# Substitutions in a minibinder against a DUF190 domain-containing protein

The target is a DUF190 domain-containing protein from Hyphomicrobiales.

Target sequence: MTLPRESTLLRIFFGESDVTADGTPLYEAIVMKAREMRMAGATVLRGPMGFGRSSVLHTAKILRLSQDLPIVVEIIDAPEKVEELIPEITAMTQSCLITTEEVQVIRYGNGDA

Starting binder sequence: KRRIILNFKDGKLDIDLDEVLENNSEESVEKFAEKIEDFYDRVVDKYAPEDEKFDPDDPDDPDIKQLLKFADFAIIYSDAFVLAVGGLNPKKQ

In silico complex, binder last:
Amino acid sequence: MTLPRESTLLRIFFGESDVTADGTPLYEAIVMKAREMRMAGATVLRGPMGFGRSSVLHTAKILRLSQDLPIVVEIIDAPEKVEELIPEITAMTQSCLITTEEVQVIRYGNGDA
Amino acid sequence: KRRIILNFKDGKLDIDLDEVLENNSEESVEKFAEKIEDFYDRVVDKYAPEDEKFDPDDPDDPDIKQLLKFADFAIIYSDAFVLAVGGLNPKKQ
């Protein structure tokens, strides 16, 4: 199976201590849902120490984020599959930030079988 | 397309960035920021009346802090906003 060259990058931001209604850690529930829906993959990131270049801006109010860093789940897949996943995520939690953007997939899989 | 969905309590903001940031002008970036501020104000209006635990003027209020973090993350992770605000706009009309 291959990803389309024109794919969508989905990012989901939430608190590391967030849980679903039944007490499952939210990052675990999101990864399990992505697997159930046969998404191409999911990466779970914790906010980095020392915070990245994009957070080092001239505005002082942005620099206060270091002590309560979010978990970010990144998923790259076909746009239509990402659109199917989003409502599943918003049903799991009342507090999250979701972003999407277009990416080009340079290489994935082996081509024709 | 570029899209932002911000959930906070039972409030939701769903923005198509390509429509809001049309032409990547400074005006469209300011309009994006106004949508975030309007969402913040609506959440505050919904949870502030008669709730002694919710103080929208207190920057240490836990719900206000979380909402401000999500607003900051939306700004930071929006590549179009960084290009327009940082003065690295490659084209000027």

Every structure and binding outcome described here is a computational prediction, not a measurement.

1. The binder substitutions N7K and K69F give a better predicted binder than the starting design. Position 7, on the binder's first strand, keeps its backbone pairing with target C96, and the longer lysine also lies against target T90 and hydrogen-bonds to the backbone of target T90 and T93. On the binder's third helix, F69 touches target L65, as K69 did, and reaches target P70, a nonpolar patch that plausibly suits a ring. The binder shifts, and its F8 loses backbone pairing with target Q94 while its F73 leaves target P70. Either substitution could account for the gain. Both carry forward, and this design becomes the parent, the best so far and the basis for further changes.

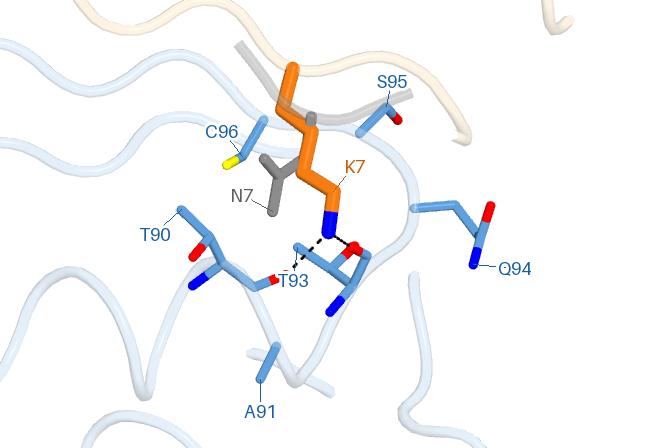
N7K beside target T90, T93 and C96, with the old side chain in gray, the new one in orange and target residues in blue. These views use one predicted model apiece and draw its polar contacts as dashes; some don't hold up in repeat predictions, and the text doesn't count them.

2. With I4L and K7A, the design is a poorer predicted binder than the parent. On the binder's strand, L4 keeps the contact with target T99 and adds target L97. A7 still pairs with target C96 through its backbone, but a methyl group cannot replace lysine's contacts with target T90 and T93. Binder F69 also loses target L65. The shortened side chain is a likely cause, although I4L may contribute.

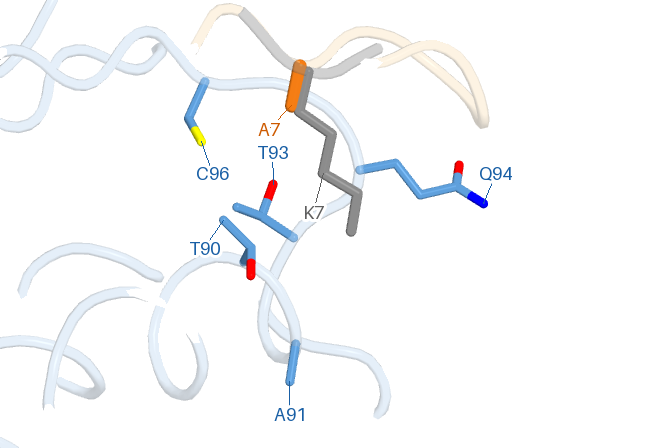
K7A, shown with target T90, T93 and C96.

3. Q66N and Y77P, both in the third helix, make a far poorer predicted binder. In the parent, Q66 hydrogen-bonds to target S95 and Y77 to target E101. The new design cannot be placed reliably on the target, so its contacts are unknown. Asparagine has less reach than glutamine, while proline removes tyrosine's hydroxyl and tends to break helices, so either could be responsible.

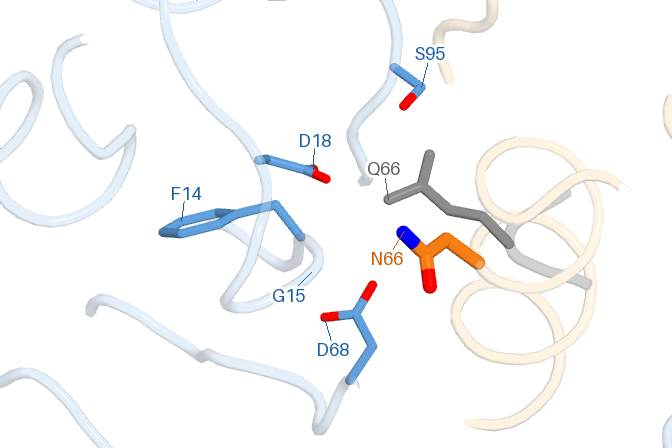
Q66N near target G15, D68 and S95.

4. Combining K65A with F73T yields a much poorer predicted binder. In the parent's third helix, K65 has no consistent partner on the target, whereas F73 rests on target F13 and L97. No dependable binding arrangement emerges for this design. Replacing a large ring with a small, polar threonine probably undermines that hydrophobic contact, though the pair does not separate the two effects.

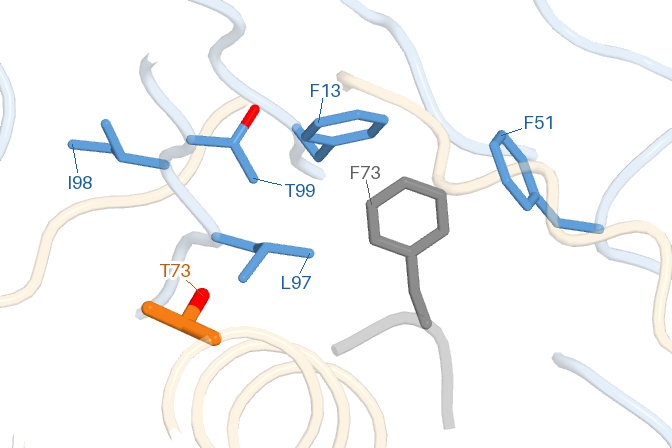
F73T laid onto the parent's pose, with target F13, F51 and L97.

5. R2N and Q66R produce a far better predicted binder. In the binder's opening loop, R2 lay against target E101, and N2 instead hydrogen-bonds to the backbone of target E102. On the third helix, position 66 trades its hydrogen bond to target S95 for a salt bridge with target D68 and a hydrogen bond to that residue's backbone. Arginine's length and positive charge seem well suited to this acidic loop residue, but the credit cannot be assigned to one substitution. The binder also moves, bringing its own D18 near the similarly charged target E102. This design becomes the parent.

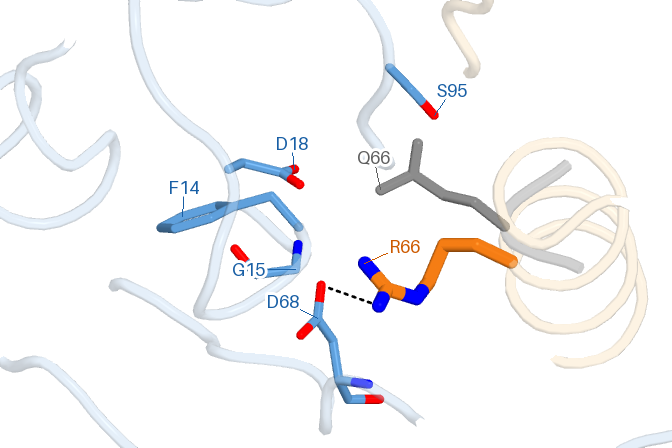
Q66R among target D18, D68 and S95.

6. The design carrying L6S and F70Q is a far poorer predicted binder than the new parent. Binder L6, on the strand, and F70, on the third helix, both meet target L97 in the parent, and F70 also covers target F13, F14 and C96. With both made polar, the binder's placement becomes uncertain. This suggests that the patch needs hydrophobic partners, without showing which position matters more.

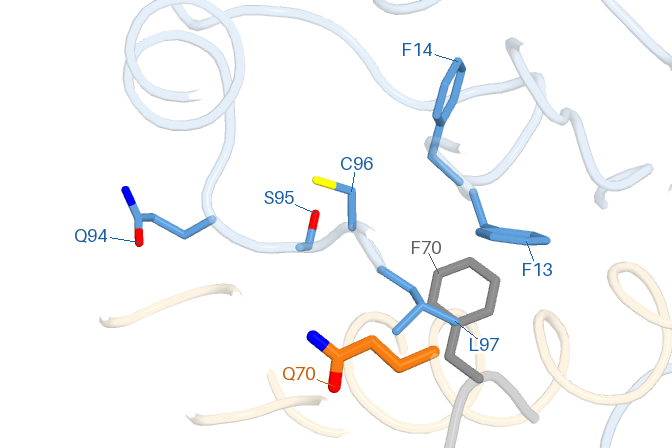
F70Q with target F13, F14, C96 and L97.

7. D72E together with F73T makes a much poorer predicted binder. On the third helix, D72 had no lasting target contact, while the longer E72 reaches target G52 and hydrogen-bonds to its backbone. T73 still touches target F13 and L97, but offers less surface than phenylalanine. The binder repositions and gains contacts around target Q94 and S95, while its K7 stops resting on target T90 and its R66 loses the salt bridge to target D68. F73T has now fared badly with two different companions, which implicates the missing ring without proving it.

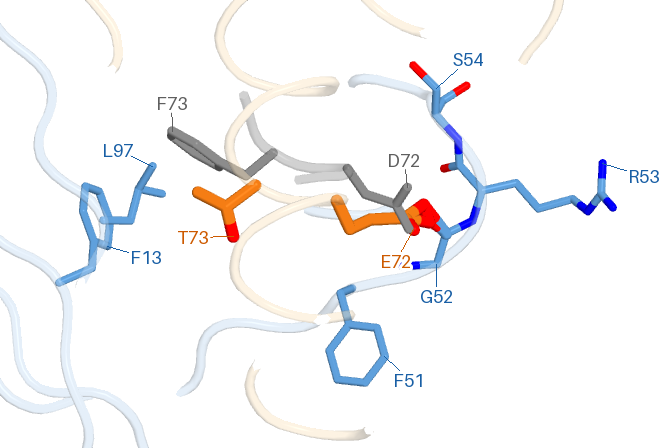
D72E and F73T beside target F13, G52 and L97.

8. Introducing I5R and I75Y leaves a far poorer predicted binder. The parent's I5 pairs with target I98 through the backbone and also lies against it, whereas I75, on the third helix, makes no regular target contact. The new complex is too uncertain to interpret. A charged arginine may be a poor neighbour for target I98, or the bulky tyrosine may disturb the binder's own fold.

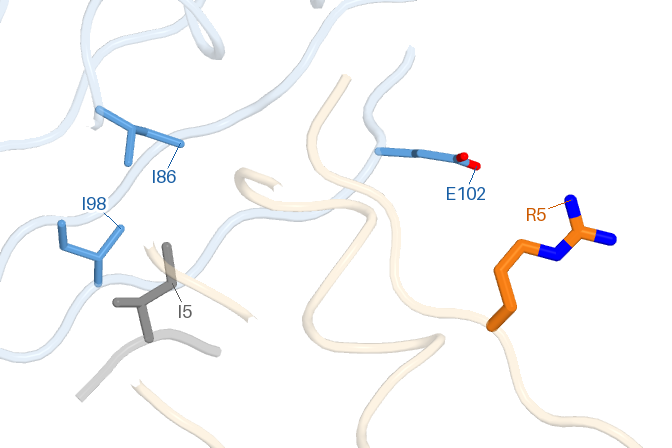
I5R superimposed on the parent's pose, near target I86, I98 and E102.

9. K1F paired with A33S is a much poorer predicted binder. The parent's K1, at the start of the opening loop, hydrogen-bonds through its backbone to target T100, and its A33, in the second helix, has no stable target contact. The prediction does not settle on a trustworthy complex. Phenylalanine could in principle make the same backbone bond, so the contacts do not explain this result.

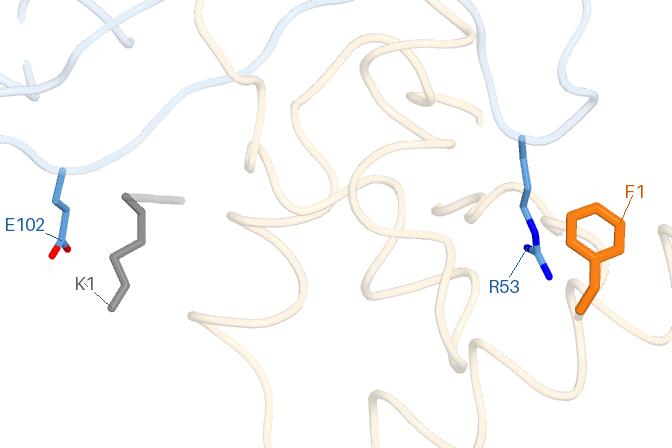
K1F laid onto the parent's pose, with target R53 and E102.

10. The strand substitutions R3Q and L6M give a far poorer predicted binder. In the parent, R3 forms a salt bridge with target E83 and pairs through its backbone with target T100, while L6 sits on target L97. No reliable placement is found for the new design. Glutamine lacks the charge for that salt bridge, and flexible methionine may fit less snugly than leucine. Either loss could matter.

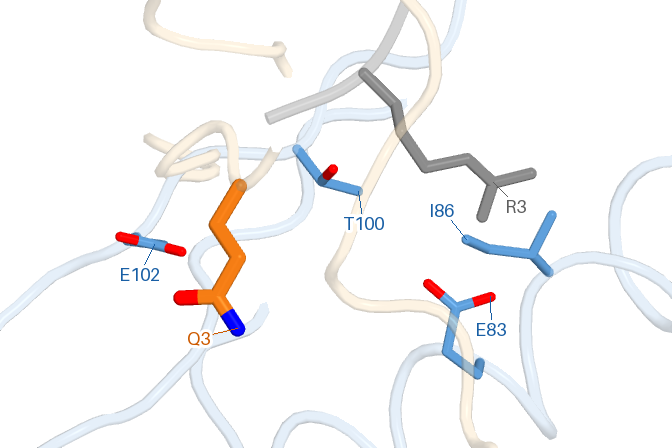
R3Q overlaid on the parent's pose, beside target E83, I86 and T100.

11. With L6F and R66H, the result is a much poorer predicted binder. Binder F6 still touches target L97, and H66 still meets and hydrogen-bonds to target D68, but the shorter, mostly neutral histidine forms no salt bridge. The binder shifts, and its Y77 loses the hydrogen bond to target E101. Both the lost charge and the extra bulk on the strand are plausible causes.

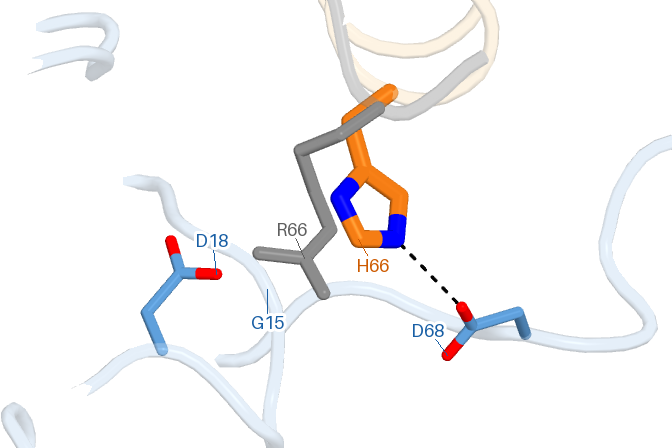
R66H with the parent laid onto the new pose, near target G15, D18 and D68.

12. D18N and R66H make a poorer predicted binder. On the binder's first helix, N18 removes the negative charge near target E102 and only grazes that residue. H66 keeps a hydrogen bond to the backbone of target D68 but again lacks the salt bridge. Binder F8 gains contact with target S95, and binder F70 with target P70. Both histidine designs fall below the parent, which supports a preference for arginine at 66, although neither tests it alone.

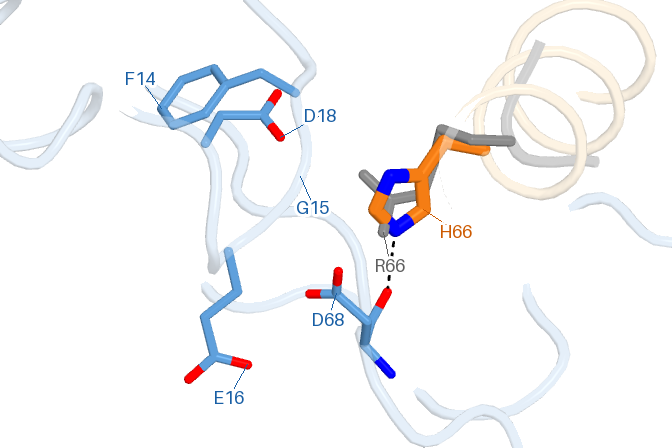
R66H, shown with target G15, E16, D18 and D68.

13. R3I plus F73Y yields a far poorer predicted binder. Isoleucine cannot reproduce the salt bridge from binder R3 to target E83, and tyrosine adds a polar hydroxyl to the ring that lay on target F13 and L97. Either change could be costly, but the modelled complex is too doubtful to show what the new side chains do.

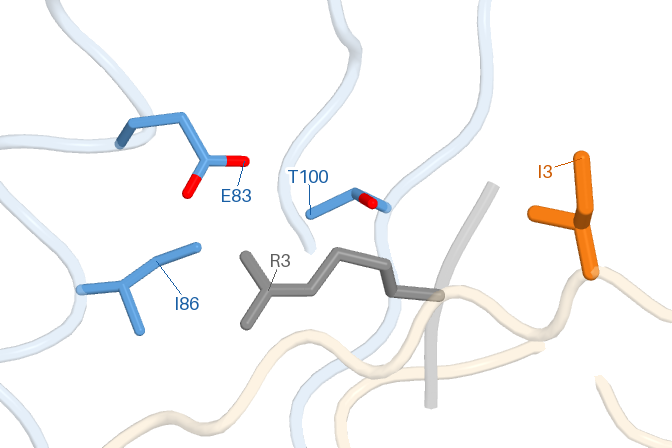
R3I placed on the parent's pose, with target E83, I86 and T100.

14. The design with N2Y and K65G is a much poorer predicted binder. Binder Y2 leans on target E101 in place of N2's hydrogen bond to the backbone of target E102. G65 just brushes target L65, where K65 had no consistent contact. As the binder moves, its K1 and R3 lose hydrogen bonding from their backbones to target T100, although R3's strand pairing remains. Its K1 now pairs with target E102, its I5 reaches target I86, and its D18 moves away from target E102. The rearranged loop may be the problem, or glycine may loosen the third helix.

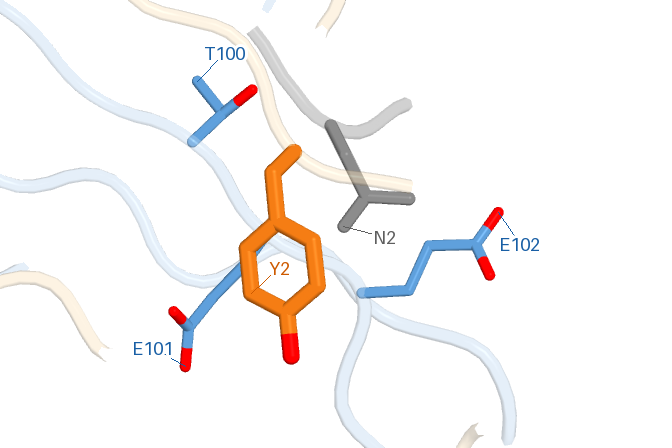
N2Y alongside target T100, E101 and E102.

15. R3A and I4M, neighbours on the strand, give a far poorer predicted binder. The parent's I4 only skims target L97, I98 and T99, while its R3 holds the salt bridge to target E83. The new design has no credible docked position. Losing the arginine seems the likelier cause, given the other designs altered at position 3, though methionine's effect is unknown.

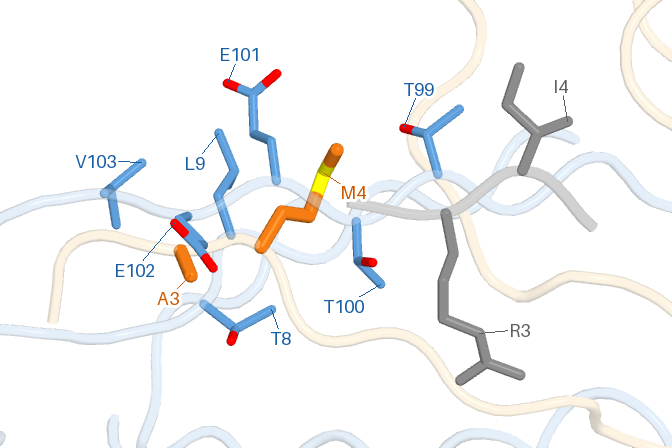
R3A and I4M laid onto the parent's pose, near target T99, T100, E101 and E102.

16. Pairing R3K with I5A results in a much poorer predicted binder. Lysine preserves the positive charge that faced target E83 but has less reach and hydrogen-bonding capacity than arginine. Alanine removes most of the side chain that lay against target I98. The binder's position is again unresolved. Charge alone may be insufficient at position 3, or I5A may account for the whole loss.

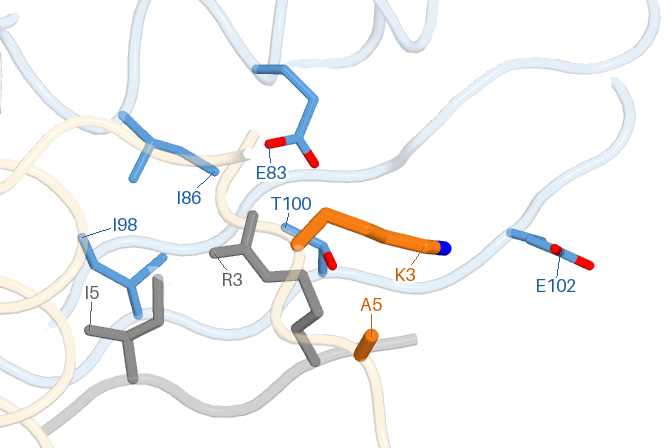
R3K and I5A overlaid on the parent's pose, with target E83, I86, I98 and T100.

17. K65A and I76E, both on the third helix, make a better predicted binder. Neither position has a consistent target contact in the parent, and the new residues make only glancing ones, A65 with target L65 and E76 with target F51. The clearer gains lie elsewhere: binder D58 forms a salt bridge with target K61, binder R66 rests on target I62, and binder D72 hydrogen-bonds to target H58. The effect therefore looks indirect. Perhaps a more negative binder sits more comfortably against the target helix bearing K61. Both substitutions are kept, and the tolerance of K65A here further implicates F73T in design 4.

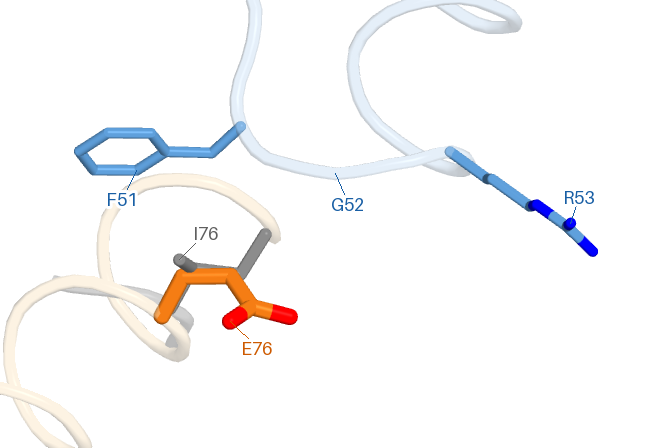
I76E beside target F51, G52 and R53.

Design 17 is the best overall and a far better predicted binder than the start, with a confidently modelled interface. It carries R2N, N7K, K65A, Q66R, K69F and I76E.

Final binder sequence: KNRIILKFKDGKLDIDLDEVLENNSEESVEKFAEKIEDFYDRVVDKYAPEDEKFDPDDPDDPDIARLLFFADFAIEYSDAFVLAVGGLNPKKQ

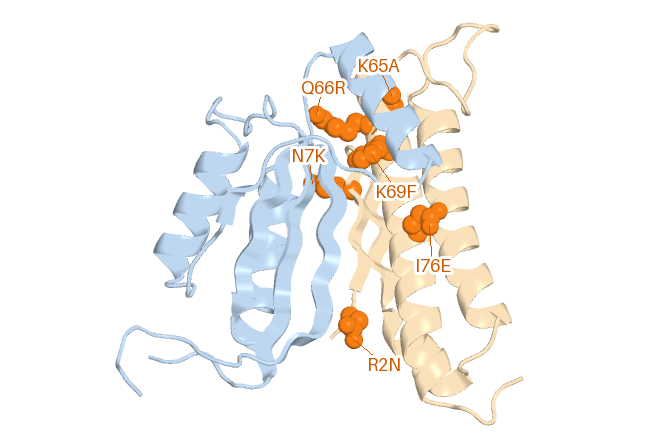
The whole final complex, with the target in pale blue, the binder in pale orange and side chains that differ from the start as orange spheres.

For this target, the predictions favor a binder that pairs a strand with the target's and lays a helix over the neighbouring hydrophobic surface. Because substitutions come in pairs, each positional preference is an inference. The backbones of binder positions 3, 5, 7 and 9 pair with target T100, I98, C96 and Q94, respectively. Along this stretch, the favored side chains are arginine at 3 for target E83, branched hydrophobic residues at 5 and 6, and lysine at 7 to reach the backbone of target T90 and T93. Asparagine at 2 supplies a hydrogen bond to the backbone of target E102.

On the binder's third helix, the predictions favor phenylalanine at 70 and 73 over target F13 and L97, and at 69 against target H58, I62 and P70. They also favor arginine at 66, which forms salt bridges with target D18 and D68 in the final complex, and tyrosine at 77 for target T99 and E101. Binder D58 and D72 add polar contacts with target K61 and H58, while positions 65 and 76 offer room for adjustment. The changes to avoid in the binder are replacing R3 or R66, trimming K7, putting small or polar residues at 5, 6, 70 or 73, and introducing proline or glycine into the third helix.